# Mutating a nanobody against a phage tail protein

Target, a phage tail protein from Rhodobacterales: MTQLVLNALTDHYNRLRLQCYVVPGITQADGGPLEIYYDPPTNAQGNEIQTRAKGNTALTTLYTVLLLAKDKDGNRLFDDSAGTVQALTENVPGRVLTGIAAAIMTFSDGAKLGNSSSPAPTPDLSTG

Starting binder, a 122-residue nanobody: EVQLQASGGGFVQPGGSLRLSCAASGSISSIGIVGWFRQAPGKEREFVSAITTRLVPLSYYADSVKGRFTISRDNSKNTVYLQMNSLRAEDTATYYCAPVKDILNPLADVYWGQGTQVTVSS

Co-folded model of the target and the binder:
Amino acid sequence: MTQLVLNALTDHYNRLRLQCYVVPGITQADGGPLEIYYDPPTNAQGNEIQTRAKGNTALTTLYTVLLLAKDKDGNRLFDDSAGTVQALTENVPGRVLTGIAAAIMTFSDGAKLGNSSSPAPTPDLSTG
Amino acid sequence: EVQLQASGGGFVQPGGSLRLSCAASGSISSIGIVGWFRQAPGKEREFVSAITTRLVPLSYYADSVKGRFTISRDNSKNTVYLQMNSLRAEDTATYYCAPVKDILNPLADVYWGQGTQVTVSS
Repeated sequence: MTQLVLNALTDHYNRLRLQCYVVPGITQADGGPLEIYYDPPTNAQGNEIQTRAKGNTALTTLYTVLLLAKDKDGNRLFDDSAGTVQALTENVPGRVLTGIAAAIMTFSDGAKLGNSSSPAPTPDLSTG
Repeated sequence: EVQLQASGGGFVQPGGSLRLSCAASGSISSIGIVGWFRQAPGKEREFVSAITTRLVPLSYYADSVKGRFTISRDNSKNTVYLQMNSLRAEDTATYYCAPVKDILNPLADVYWGQGTQVTVSS
């Protein structure tokens, strides 16, 4: 029954994909807000981030964004080339990267039985 | 509902160190982000530091404490720590820990429980 359990876990994960963070104060060229999408991070992705960052706090933030930020279609926004790392380090304010990385690491995990918005209320009381 | 309790304050000379603890009544991973805050008498409330509580720890610091304070956590003990080194008189305050809803506006809508007093004086 290993495959039946794996299918159920995978289906649960797939329902939680493409959560969205609206980056405050930044608009795209078309005038719409900048939206960053992400899936719940997996343990493998967490291990990759920590391996690359080697305990450096700024690099942990950088690699969280670089490896996990996606567009609305689920494609990664950033490759991990040296040029992309340099651009994120030099041309993006640290507070912007912090906001994105924190949103990714506060992902909804569906703990509320899947019948309401994510763990915080304004549940209809949104957490933000 | 998870409650947070700050402890570990005390009296210390300038240049000294203290470690504060923020113990949760349940799982800190359910909170998402835990922050440290402080308020000295007659002064505005001030954000000090925050840490995410799931999977990869991401840490954030107010400019006034960067390089001197280190936030960490141990999820198996449901506790967040603030290591305060190179303490100065201006660090004297009551310190509080609380959930953070928005890391970019960490003082918004914070419920403050009981704090722990840190006094830095020669």

The site is largely helical, with neighboring loops. The binder's CDR1 starts against target T106, its CDR2 reaches from P41 and G46 across to M105, F107 and D109, and its CDR3 lies along R95, T98, G99 and A102. Numbering is sequential along each chain, not by an antibody scheme.

Every structure and binding outcome here comes from computation, not experiment. Each mutant carries one binder mutation and is compared with the parent, the best design so far.

## 1. S59->M

Q: Which direction does predicted binding move with S59->M?

A: Upward, and this mutant becomes the parent. In CDR2, serine and the longer, nonpolar methionine both only graze target T57. The binder settles a little differently, but the contacts do not explain the gain.

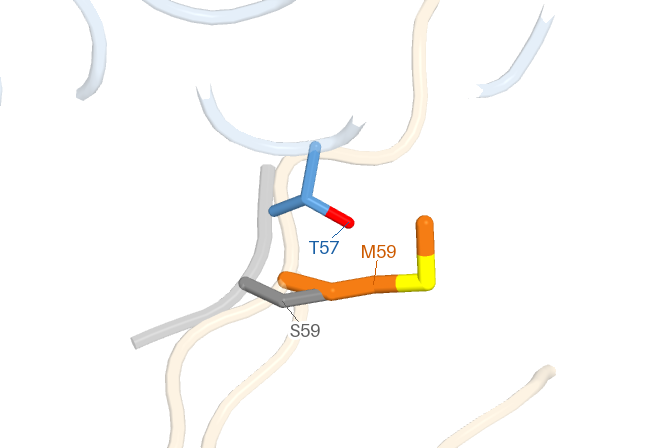
S59->M beside target T57, with the old side chain gray, the new one orange and target residues blue. Throughout, dashed lines are the polar contacts of just the one model drawn; a bond that most other predictions lack is treated as absent in the text.

## 2. G32->L

Q: What is the predicted effect of G32->L on binding?

A: Positive, so L32 joins M59 in the parent. Glycine in CDR1 hardly reaches target T106, whereas leucine rests against it. Threonine's methyl group offers a small nonpolar surface, and covering it probably helps. The binder also moves, and its L55 loses contact with target G46.

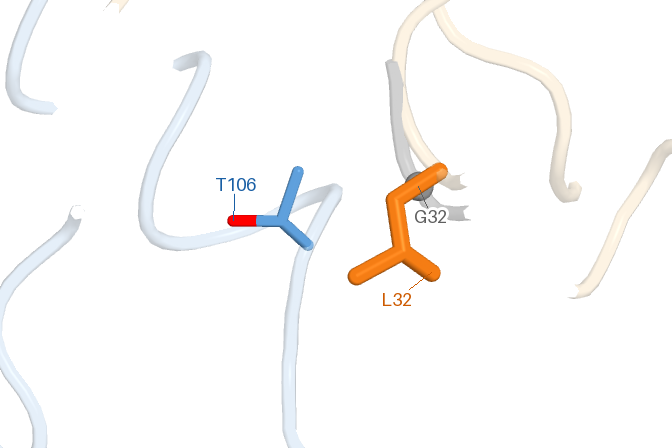
G32->L beside target T106.

## 3. D102->Y

Q: Does D102->Y do anything to predicted binding?

A: Yes, it weakens it greatly, and the parent stays. This CDR3 aspartate only brushes target T127, yet with tyrosine the binder has no reliable placement. So faint a contact cannot explain the loss; perhaps aspartate supports the loop's shape, or the ring lacks room.

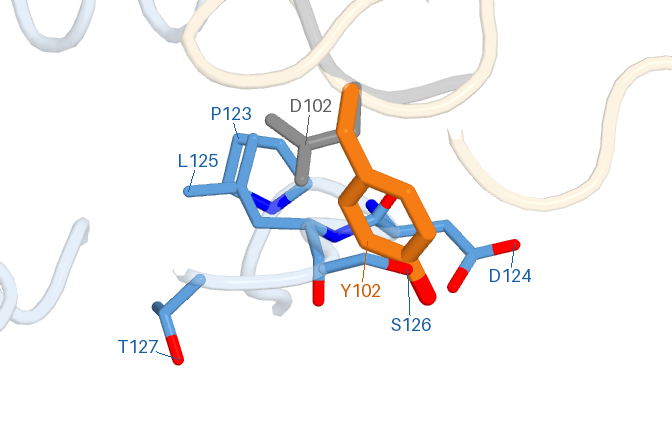
D102->Y laid onto the parent's pose, with target P123 to T127.

## 4. L32->F

Q: Would L32->F be expected to strengthen the binder's grip?

A: No, it weakens the predicted grip sharply, and L32 stays. Leucine lies against target T106, while phenylalanine leaves the binding arrangement uncertain. Both are hydrophobic, so the rigid ring's size or shape is the likely problem.

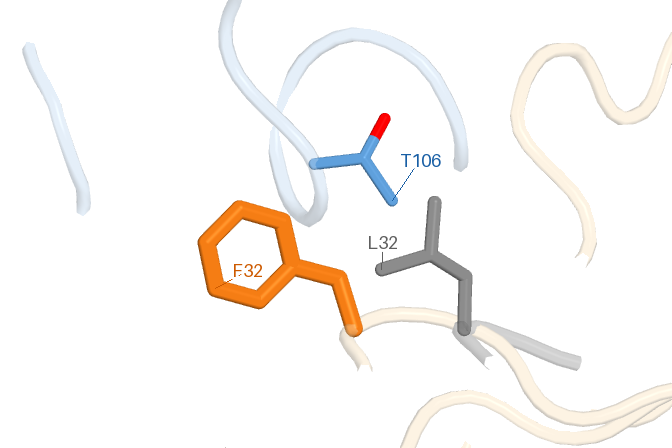
L32->F beside target T106.

## 5. I33->F

Q: Which way does modelled binding move with I33->F?

A: Steeply downward, so I33 is kept. This CDR1 isoleucine also sits against target T106, and the mutant finds no convincing fit. As next door, the space around T106 seems to suit an aliphatic side chain better than a ring.

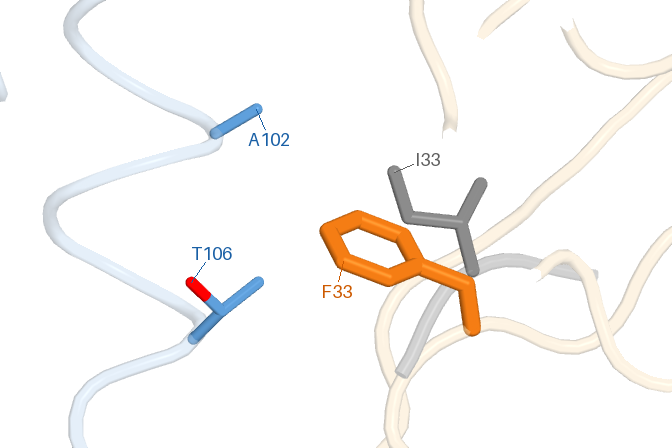
I33->F with target A102 and T106.

## 6. L104->F

Q: What is the predicted effect of L104->F?

A: Negative, and strongly so; the parent stays. In CDR3, L104 contacts target R95 and G99, and its backbone hydrogen-bonds to R95. Phenylalanine keeps the packing and adds T98, but the binder repositions and the hydrogen bond disappears. The ring may push the backbone away from its partner, a cost the extra contact does not repay.

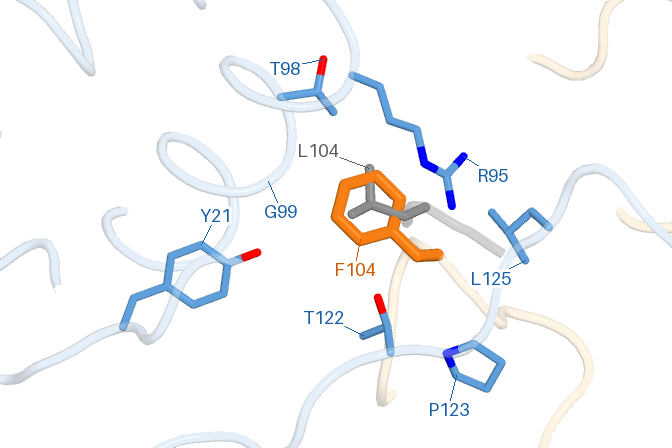
L104->F with nearby target residues, including R95, T98 and G99.

## 7. L58->G

Q: Does L58->G change predicted binding at all?

A: Yes, it weakens it severely, and L58 is retained. This CDR2 leucine bridges target T60, A101 and M105, a largely nonpolar patch between helices. With glycine, no dependable complex emerges. Removing the side chain probably leaves a gap and may also loosen the loop.

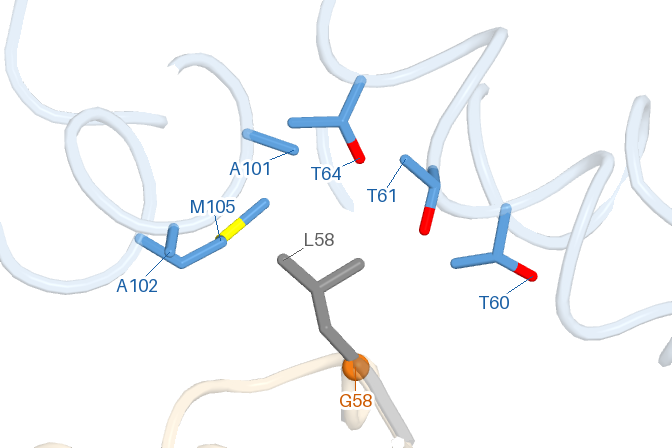
L58->G laid onto the parent's pose, with target residues including T60, A101 and M105.

## 8. R54->L

Q: Would R54->L tighten the modelled grip?

A: No, it weakens it greatly, and R54 stays. This CDR2 arginine lies against target F107, hydrogen-bonds to its backbone and forms a salt bridge with D109. Leucine's side chain can make neither polar interaction, which probably explains why the mutant has no well-defined position on the target.

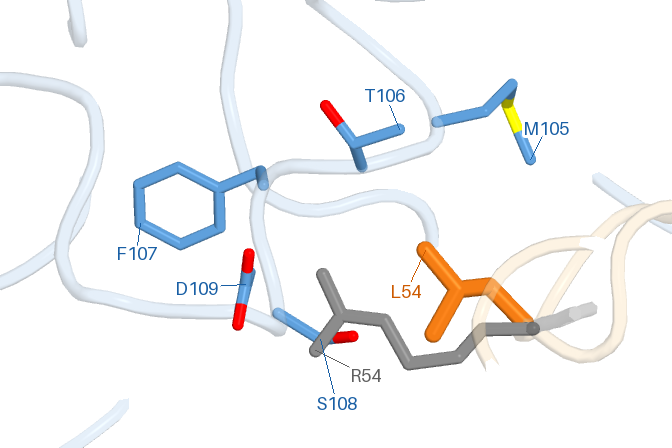
R54->L with target M105 to D109.

## 9. P57->G

Q: Which direction does predicted binding take with P57->G?

A: Sharply downward, so P57 remains. Proline only skims target Q50 and T60, and glycine makes no consistent contact. The binder moves, and its I103 in CDR3 loses target A102. Proline restricts the backbone while glycine frees it, so P57 may matter mainly by holding CDR2 in shape.

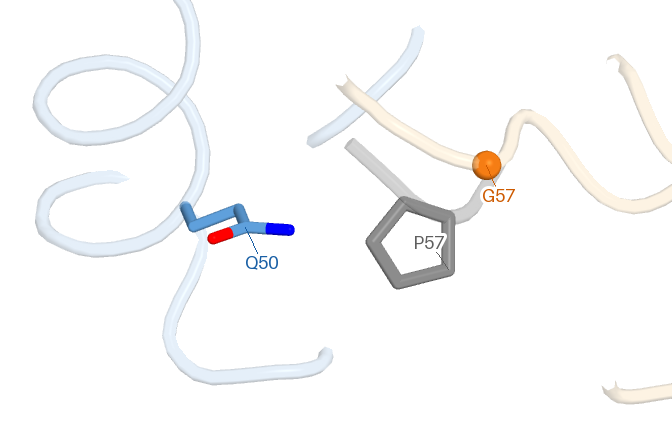
P57->G beside target Q50.

## 10. L55->F

Q: What is the expected effect of L55->F on binding?

A: Negative, and the parent stays. In CDR2, leucine contacts target P41 and N43; phenylalanine keeps both and adds T42, G46 and M105. However, the binder shifts, R54 stops packing against target F107, and V56 loses target I49. The ring seems to gain its contacts at its neighbors' expense.

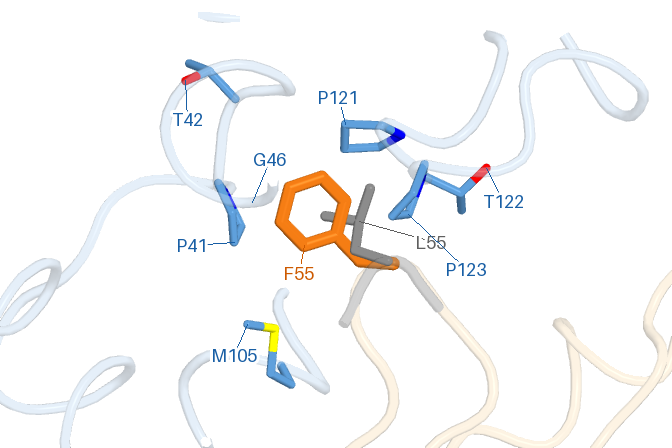
L55->F with target residues including P41, T42, G46 and M105.

## 11. R54->G

Q: Does R54->G do anything to modelled binding?

A: Yes, it weakens it drastically, and arginine is kept. Glycine has no side chain to reach target F107 or D109, and the binder's placement becomes uncertain. Leucine fares badly too, so added backbone flexibility is unlikely to be the whole cause.

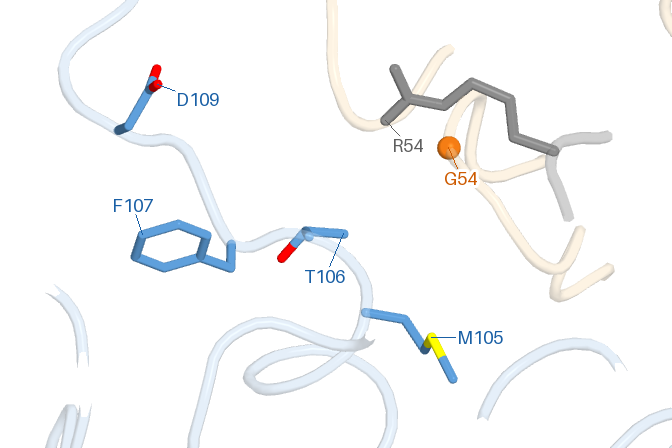
R54->G with target M105, T106, F107 and D109.

## 12. I33->M

Q: Would I33->M strengthen the predicted hold on the target?

A: No, it weakens it, and I33 stays. Both side chains touch target T106, so the contacts do not explain the drop. Compact, branched isoleucine may fit more snugly than either flexible methionine or bulky phenylalanine.

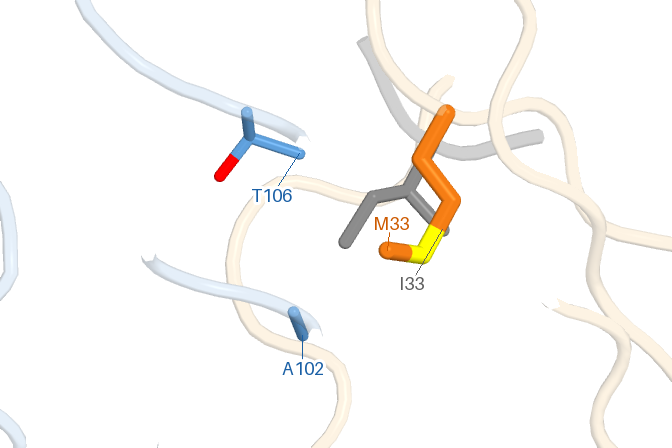
I33->M with target A102 and T106.

## 13. R54->S

Q: Where does predicted binding go with R54->S?

A: Far downward, leaving the parent unchanged. Arginine's links to target F107 and D109 give way to a complex that cannot be modelled with confidence. Serine is polar but short and uncharged. Taken with leucine and glycine, this suggests the position needs arginine's combination of reach, charge and hydrogen bonding.

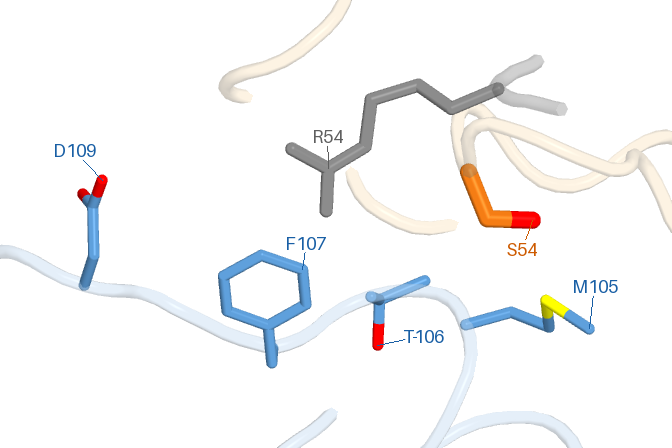
R54->S with target M105, T106, F107 and D109.

## 14. L55->V

Q: What is the modelled effect of L55->V on binding?

A: Positive, and V55 joins L32 and M59 in the parent. As the binder resettles, valine keeps leucine's contact with target P41, gives up N43 and gains M105 and F107. Phenylalanine also reaches M105, so that contact alone is not enough. Valine's smaller size probably lets it nestle among these nonpolar residues without disturbing its neighbors.

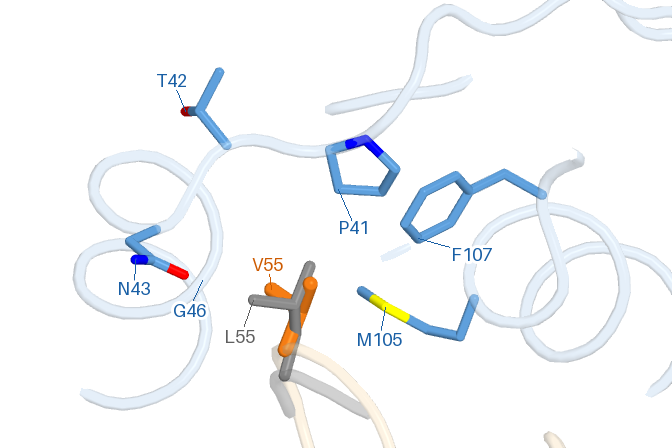
L55->V with target residues including P41, N43, M105 and F107.

## 15. L32->V

Q: Does L32->V make any difference to predicted binding?

A: Yes, it weakens it, and L32 stays. Valine still touches target T106, though the binder's position changes. With glycine and valine apparently too short and phenylalanine too bulky, leucine seems the best match in size among those tried.

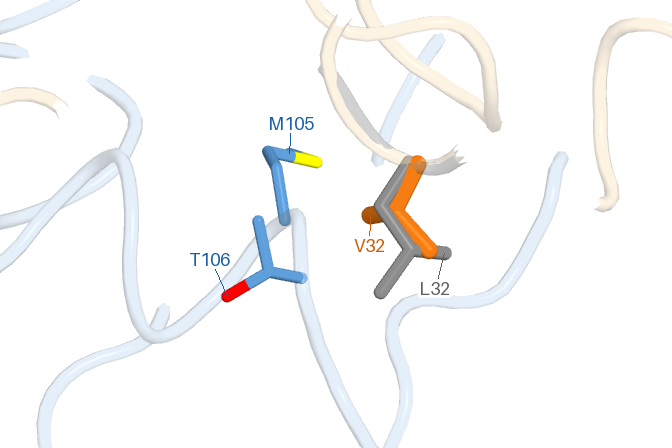
L32->V with target M105 and T106.

## The final design

The best design carries G32->L, L55->V and S59->M. Its interface is modelled with confidence, and its predicted binding is far better than that of the starting nanobody.

Final sequence: EVQLQASGGGFVQPGGSLRLSCAASGSISSILIVGWFRQAPGKEREFVSAITTRVVPLMYYADSVKGRFTISRDNSKNTVYLQMNSLRAEDTATYYCAPVKDILNPLADVYWGQGTQVTVSS

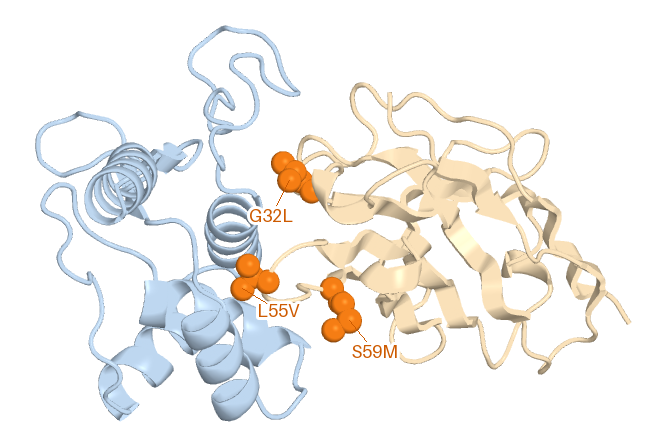
The final complex, with the target pale blue, the binder pale orange and the mutated side chains as orange spheres.

## What this target wants

The predictions favor closely fitting aliphatic side chains around the target's M105 and T106. On the binder, that means L32 and I33 against T106, a small V55 among P41, M105 and F107, and L58 across T60, A101 and M105. They also favor two polar anchors: binder R54 engaging target D109 and the F107 backbone, and the backbone of binder L104 bonding to target R95.

Binder P57, D102 and M59 are preferred over the alternatives tried, despite little direct contact. Binder T52, V56, Y60 and I103 also line the interface, but their preferences are untested.

The predictions argue against aromatic rings at binder positions 32, 33, 55, 102 and 104, glycine at 57 or 58, and giving up arginine at 54. Extra contacts appear to be a poor trade when they cost an existing anchor.